Designing a minibinder against a Chitinophagaceae response regulator

The target is a response regulator from Chitinophagaceae, possibly a single domain of the full protein.

Target sequence: MAKFTDVLLVEDDPITIMVCDRIIKMSSFAERVKSCENGKVGIEYLSGLAADCSAPTIIFLDINMPVMNGWDFLEEFDKIKSRFKSLPRIYLLSSTVDPEDYKKAKKFTLVQDFISKPLSKEALQNIN

The starting binder has 81 residues: SSHRLLREGRPLLRFLTIVYVQVTRRYARLVANGHGHHHDEDDEEDAGLTPEQRVERTRRRARQIRSQYRALESLVIDFAQ

Here is the predicted structure of the unmutated complex.
């Protein structure tokens, strides 16, 4: 039985998507994993969900993406989050984490923590 | 209890091989672009970038490639036990 029902992965690199999807599945972390290739596609997907539904329980969100970066995604999600009966917990993915990134993340209450890429089984085990 | 490693051994190896080939192709392209710089400015991705911006993009691509190789290694270690 997977730990969570629905997980959304927002990441522009197809290789990173493939690896993250495989790690999530092999760790029995989620029943369903939806992958979106950039922030815009991610927001469009969430906006297309039925009103008053539950958002995905966990969102893994890459900070550094073209088209719509992770910070832009967070701002756009704040505009639509009232649609959802329950809100996601958001984990930011980054290759390196700058102290200024921690400061910036504090303004987004749904952000739980940063996870260093590559996503690992150990990092997933620490998410309860 | 079914042996998860036995069920996942061949599919995991196939997955690792596919990803390894893709990452290695990216690395080869990164190295080739660095060496071909002297004569040939027909790399459309570099058009309009300052020298500083080109260096930073190359460093970001190198960091991504290193991270991808580390992810493959981590999968092997975690599931080969």
């Amino acid at each position: 039985m997977a730990k969570f029902t629905d997980v959304l992965l927002v990441e522009d690199d197809p290789i990173t998507i493939m690896v993250c999807d495989r790690i999530i599945k092999m760790s029995s972390f989620a029943e369903r994993v939806k992958s979106c290739e950039n922030g815009k596609v991610g927001i469009e997907y969430l906006s297309g969900l039925a009103a008053d539904c539950s958002a995905p329980t966990i969102i893994f969100l890459d900070i550094n993406m073209p088209v719509m970066n992770g910070w832009d995604f967070l701002e756009e999600f704040d505009k639509i989050k009232s649609r959802f009966k329950s809100l996601p917990r958001i984990y930011l993915l980054s290759s390196t984490v700058d102290p200024e990134d921690y400061k910036k993340a504090k303004k987004f209450t749904l952000v739980q923590d940063f996870i260093s890429k590559p996503l690992s089984k150990e990092a997933l085990q620490n998410i309860n | 209890s079914s042996h998860r490693l036995l069920r996942e051994g061949r599919p995991l190896l196939r997955f690792l091989t596919i990803v390894y080939v893709q990452v290695t192709r990216r690395y080869a392209r990164l190295v080739a672009n660095g060496h071909g710089h002297h004569h040939d400015e027909d790399d459309e991705e570099d058009a309009g970038l300052t020298p500083e911006q080109r260096v930073e993009r190359t460093r970001r691509r190198a960091r991504q490639i290193r991270s991808q190789y580390r992810a493959l290694e981590s999968l092997v270690i975690d599931f080969a036990q």

The site is a largely hydrophobic helical surface formed by the target's Ile15, Met18, Val19, Ile23 and Met26, with Asp13, Arg22, Pro118 and Lys121 around it. Two binder helices lie against it. All structures and binding effects described here are computed predictions, not measurements.

Every edit is to the binder. Each variant is built from, and compared with, the baseline, which is the best design so far.

Q: In which direction does predicted affinity move with Arg4→Lys/Glu8→Phe/Pro11→Leu/Arg70→Phe?

A: Sharply downward. In the baseline, Arg4 hydrogen-bonds to the backbone of target Met26, and Arg70 rests against target Pro118, while Glu8 and Pro11 only graze the site. The variant cannot be placed reliably, so the damage cannot be traced to any one edit. The starting design remains the baseline.

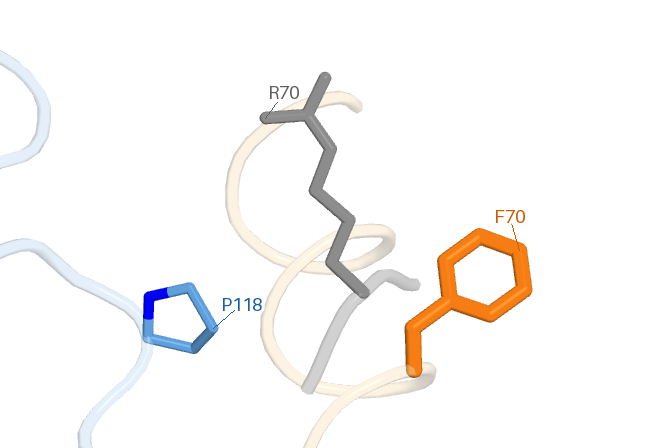
Arg70→Phe near target Pro118, laid onto the earlier pose, with the old side chain gray, the new one orange and target residues blue. Throughout, dashed lines are the polar contacts of just the one model drawn; only those that persist from model to model count as bonds in the text.

Q: True or false: Phe15→Leu/Gln22→Arg/Ser67→Gly/Phe79→His weakens predicted binding.

A: True, it becomes weaker. Phe15, on the first helix, covers target Met18, Val19 and Arg22. Binder Gln22 meets target Ile15, and Phe79 meets target Met26. Smaller or more polar replacements may suit these greasy surfaces poorly, but no dependable pose emerges to show it.

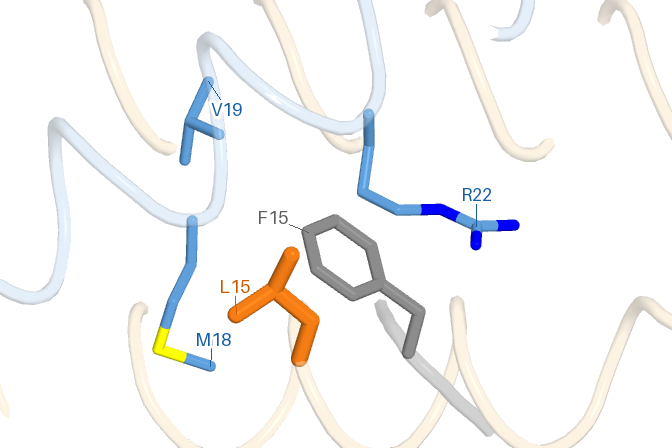
Phe15→Leu beside target Met18, Val19 and Arg22.

Q: Does Phe15→Tyr/Gln68→Asn/Asp78→His reduce modelled binding?

A: Yes, it reduces it. On the baseline's second helix, Gln68 hydrogen-bonds to target Asp13, and Asp78 lies against target Lys121. The variant shortens the first, removes the second's charge and adds a hydroxyl to the ring at 15. Its placement is uncertain, and the effects cannot be separated.

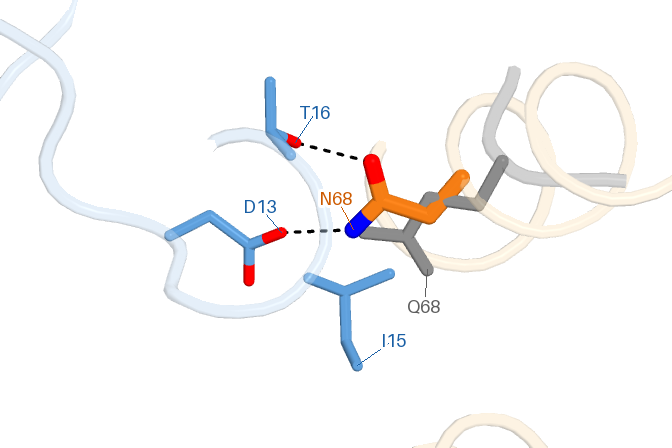
Gln68→Asn with target Asp13, Ile15 and Thr16.

Q: How does predicted affinity change with Glu8→Asp/Pro11→Gln/Leu12→Ala/Arg26→Phe?

A: It falls. Alanine has less surface than Leu12 to offer target Met26, and phenylalanine cannot reproduce Arg26's salt bridge to target Asp13. Either might matter, but the model offers no trustworthy arrangement to inspect.

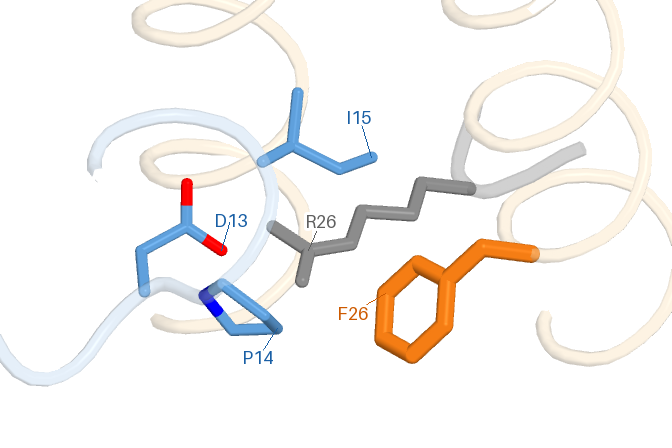
Arg26→Phe near target Asp13, Pro14 and Ile15.

Q: Could you tell me whether Asp78→Ala improves predicted affinity?

A: No, affinity is about steady. Alanine still touches target Lys121, and the binder settles differently. Its Gln64 gains a hydrogen bond to target Asp13 and its Leu72 reaches target Ile15, while Arg4 and Leu12 let go of target Met26. The acid at 78 appears dispensable here, but the edit is not kept.

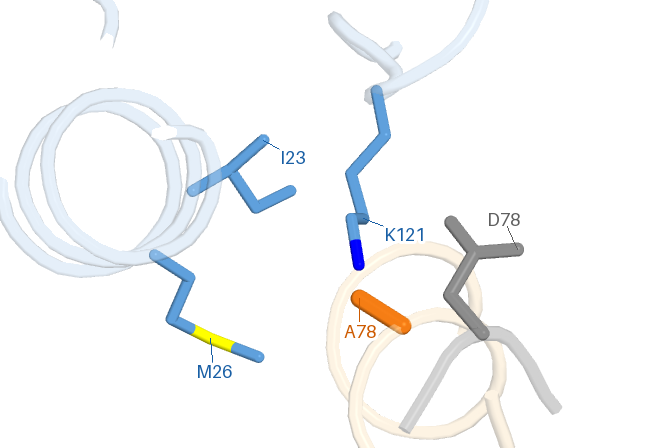
Asp78→Ala with target Ile23, Met26 and Lys121.

Q: Does Arg26→Ala/Ala71→Phe/Leu75→Phe/Phe79→Tyr disrupt the modelled association?

A: Yes, it is disrupted. In the baseline, Ala71 sits against target Pro118 and Leu75 against target Ile23. Rigid rings on neighbouring helical turns could crowd this face. That is only an inference, since the pose is unresolved and positions 26 and 79 change too.

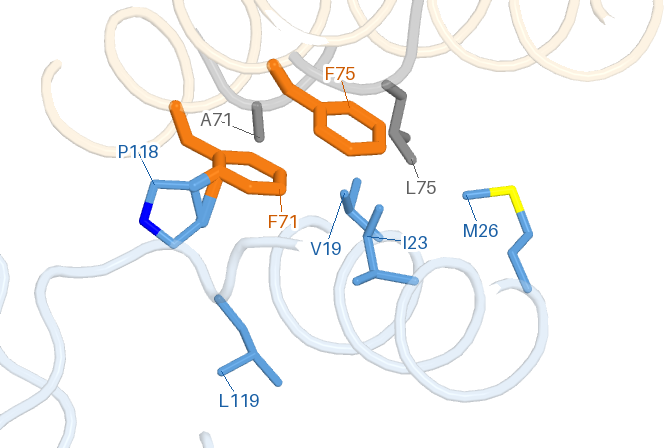
Ala71→Phe/Leu75→Phe facing target Val19, Ile23, Met26, Pro118 and Leu119.

Q: Which way does computed affinity go with Phe15→Tyr/Gln22→Arg/Arg26→Asn?

A: Downward. The edits add polarity at 15, place a charge beside target Ile15, and remove the charge that pairs with target Asp13. No convincing complex results. Tyr15 and binder Arg22 have each appeared in an earlier losing variant, though neither has been tested alone.

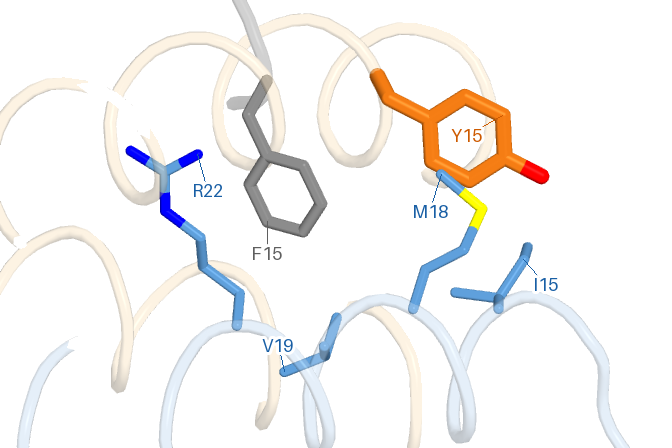
Phe15→Tyr laid onto the earlier pose, with target Ile15, Met18, Val19 and Arg22.

Q: True or false: His38→Tyr/Arg57→Lys/Leu75→Met makes for a weaker predicted binder.

A: True. Of these residues, only Leu75 steadily touches the target, at Ile23. His38 lies in a loop and Arg57 on the second helix. It is tempting to blame the interface edit, but distant edits can affect a fold, and this variant has no reliable pose to settle the matter.

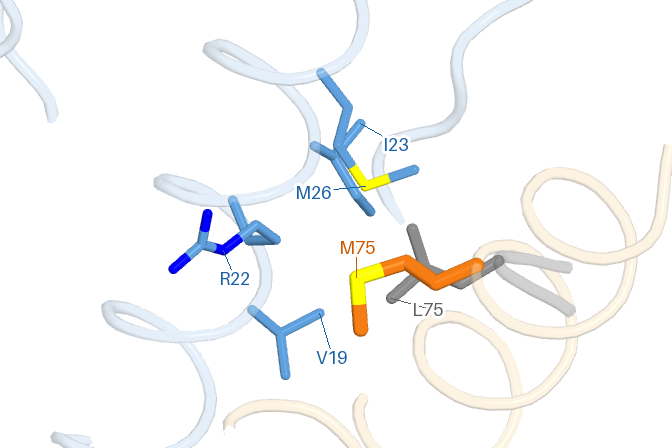
Leu75→Met with target Val19, Arg22, Ile23 and Met26.

Q: Does Arg4→Gly/Arg26→Met/Gln68→His reduce predicted binding?

A: No, binding holds. Gly4 gives up the backbone hydrogen bond to target Met26, but also removes a positive charge near target Lys121. Methionine at binder position 26 loses the salt bridge yet stays against target Ile15. His68 keeps the hydrogen bond to target Asp13 and adds contact with target Thr16. Gains may offset losses, and the baseline stands.

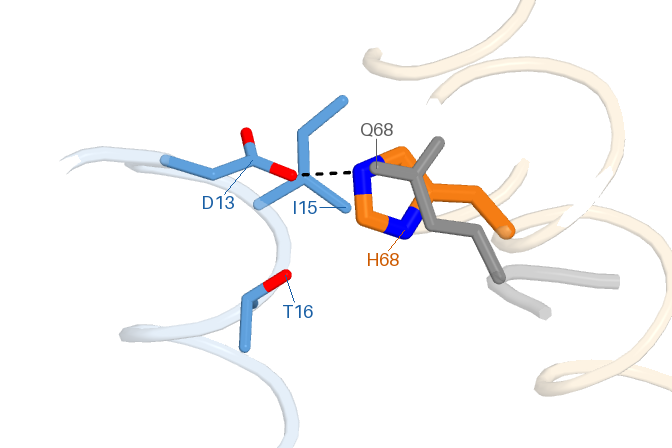
Gln68→His beside target Asp13, Ile15 and Thr16.

Q: Describe the change in predicted affinity from Arg4→Glu/Arg26→His/Arg70→Lys/Phe79→Leu.

A: Predicted affinity falls. Glu4 might be expected to complement target Lys121, but no such benefit is evident. The variant also trims the side chains meeting target Asp13, Pro118 and Met26, and its position is too uncertain to show which change matters.

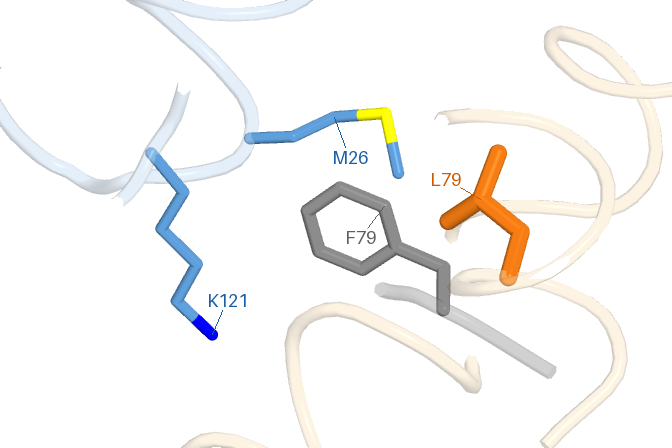
Phe79→Leu laid onto the earlier pose, near target Met26 and Lys121.

Q: Would you tell me whether Arg4→Glu/Glu8→Leu/Pro11→Val/Phe79→Gly improves modelled affinity?

A: No, affinity drops steeply. Glycine removes the ring that meets target Met26 and tends to loosen helices. As in the first variant, a large loss also accompanies hydrophobic replacements at both 8 and 11. Without a credible pose, both explanations remain open.

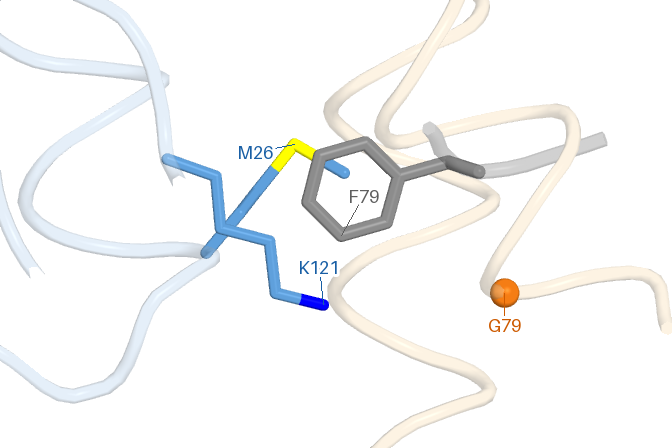
Phe79→Gly laid onto the earlier pose, with target Met26 and Lys121.

Q: Does Ser67→Gly disrupt the predicted association?

A: Yes, it does. Ser67 only brushes target Lys117 and Pro118, so its contacts hardly explain why the model can no longer place the binder. Glycine may make the second helix too flexible for this particular baseline.

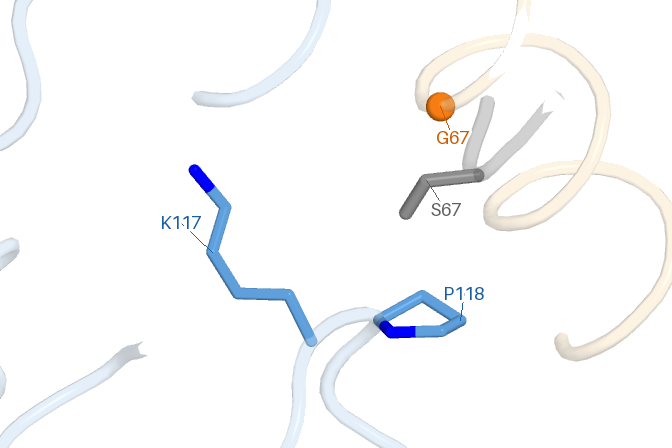
Ser67→Gly near target Lys117 and Pro118.

Q: Where does predicted affinity move with Arg26→Ser/Leu75→Thr/Phe79→Trp?

A: Nowhere; it stays about level. Ser26 loses the salt bridge, Thr75 trades target Ile23 for Lys121, and Trp79 stays on target Met26. The binder repositions, bringing its Val19 against target Val19 and its Gln64 into a hydrogen bond with target Ser95. Once again the salt bridge can go when other contacts form. The baseline is unchanged.

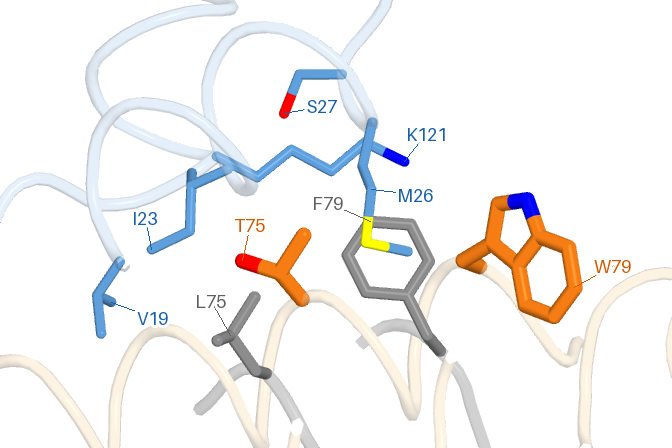
Leu75→Thr/Phe79→Trp with target Val19, Ile23, Met26, Ser27 and Lys121.

Q: True or false: Arg26→Lys weakens computed binding.

A: True, and the pose becomes doubtful. Lysine keeps the charge that Arg26 presents to target Asp13, whereas variants with uncharged methionine or serine here hold level. Charge alone therefore does not explain this position, and the surrounding residues probably matter.

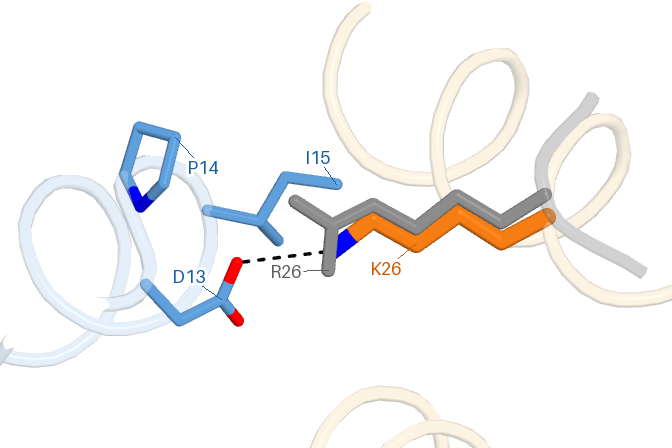
Arg26→Lys beside target Asp13, Pro14 and Ile15.

Q: Does Leu75→Met reduce predicted binding?

A: No, it increases it greatly. Leucine meets target Ile23, while methionine reaches Arg22, Ile23 and Met26. Its longer, unbranched chain probably follows this surface better, outweighing the contacts that binder Arg4 and Phe79 lose with target Met26, and Phe15 with target Val19. The earlier loss with Met75 thus seems to depend on its companions, Tyr38 and Lys57. This variant becomes the baseline.

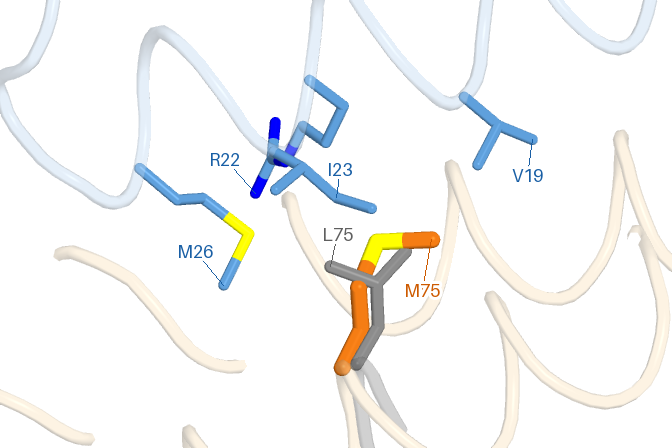
Leu75→Met with target Val19, Arg22, Ile23 and Met26.

Q: What happens to predicted affinity with Gln22→Met/Gln64→Glu/Gln68→Asn?

A: It rises. Met22 keeps contact with target Ile15 and extends to Met18, a good chemical match for a nonpolar chain. Where binder Gln64 is marginal, Glu64 forms a salt bridge with target Lys117 and a hydrogen bond with Thr16, despite the nearby target acids Glu11, Asp13 and Asp62. Asn68 drops the hydrogen bond to target Asp13 but retains Thr16 and Ile15. No edit is isolated, and all three join the baseline.

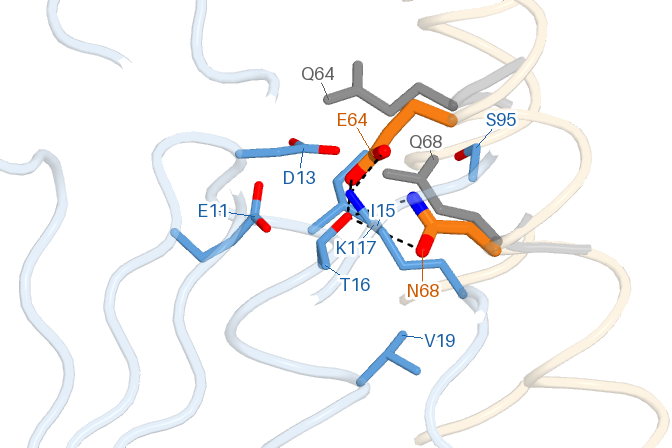
Gln64→Glu/Gln68→Asn amid target Glu11, Asp13, Ile15, Thr16, Val19, Ser95 and Lys117.

Q: Could you say whether Val23→Ile/Arg26→Lys/Ser67→Gly/Ala80→Leu improves predicted affinity?

A: Yes, affinity improves. Binder Ile23 stays against target Ile15 with a larger side chain, and Lys26 preserves the salt bridge to target Asp13. Gly67 gives up contact with target Lys117, and Leu80 makes no lasting contact. Elsewhere, binder Ala71 leaves target Pro118, while binder Arg63 gains a hydrogen bond to target Ser95 and touches Thr96.

Lys26 and Gly67 each hurt the starting design on their own, so the improved interface or their companion edits may accommodate them here. All four edits are carried forward.

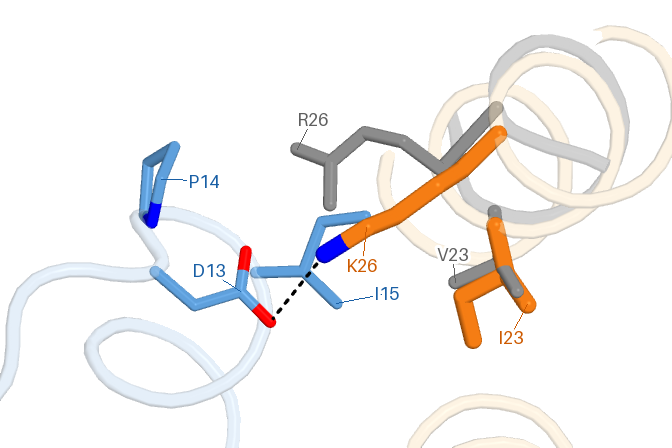
Val23→Ile/Arg26→Lys with target Asp13, Pro14 and Ile15.

Q: Does Ile18→Val/Ile23→Met/Arg60→Ile disrupt the modelled association?

A: Yes, it is weakened. Val18 remains marginal, and Met23 still meets target Ile15. Ile60, however, loses arginine's contact with target Asn64. Binder Arg63 also loses its hydrogen bond to target Ser95, and Asn68 its contact with target Ile15. A short hydrophobe may suit this polar edge poorly, though the edit is not isolated. The baseline stays.

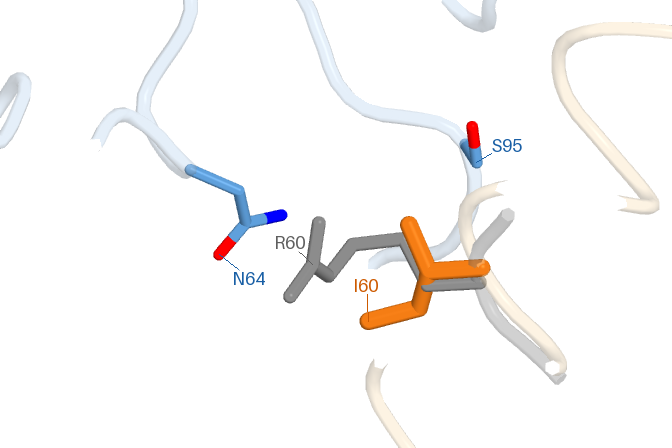
Arg60→Ile near target Asn64 and Ser95.

Q: In which direction does predicted affinity move with Ile18→Thr?

A: Neither; it stays about the same. Binder Ile18 only skims target Met18, and threonine makes no steady contact, so the position seems to contribute little. The edit is not kept.

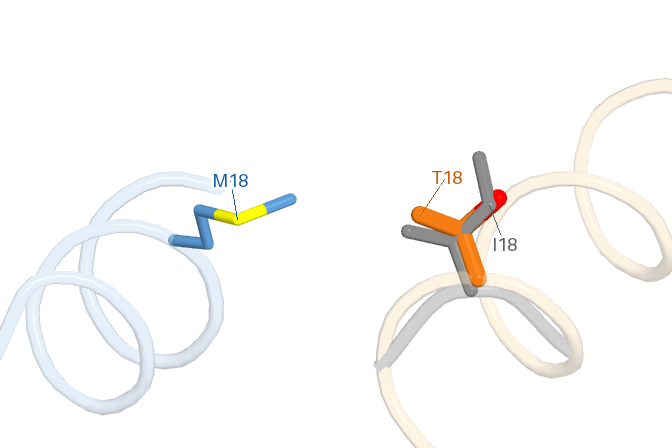
Ile18→Thr beside target Met18.

The best design overall carries Gln22→Met/Val23→Ile/Arg26→Lys/Gln64→Glu/Ser67→Gly/Gln68→Asn/Leu75→Met/Ala80→Leu. It is predicted to bind far better than the start, and its interface is modelled with confidence.

Final sequence: SSHRLLREGRPLLRFLTIVYVMITRKYARLVANGHGHHHDEDDEEDAGLTPEQRVERTRRRAREIRGNYRALESMVIDFLQ

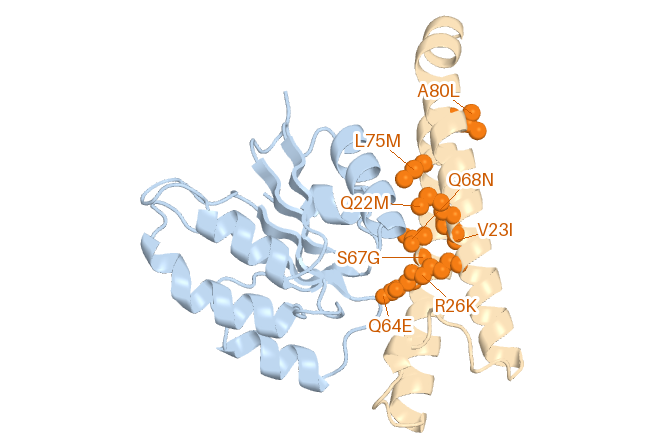
The whole final complex, with the target pale blue, the binder pale orange and side chains that differ from the start as orange spheres.

The predictions favor broad nonpolar coverage of the target's helical surface. The clearest preference is for flexible methionine at binder position 75, which finally spans target Val19, Arg22, Ile23 and Met26. On the binder's first helix, Phe15, Val19, Met22 and Ile23 together cover target Ile15, Met18 and Arg22.

Around that core, the favored design uses complementary polar side chains. Binder Lys26 pairs with target Asp13, Glu64 with Lys117, and Asp78 with Lys121, although the acid at 78 is dispensable in the starting design. Binder Asn68 hydrogen-bonds to target Thr16, while the long arginines at 60 and 63 reach the target's Asn64, Ser95 and Thr96.

On the weaker evidence of combined edits, the predictions discourage replacing Phe15, putting arginine at 22, placing rings at both 71 and 75, shortening Arg60 to a hydrophobe, stripping the side chain from 79, and making both 8 and 11 hydrophobic. Lysine at 26 and glycine at 67 are best avoided as lone edits to the starting design, and are favored only as part of the later combination.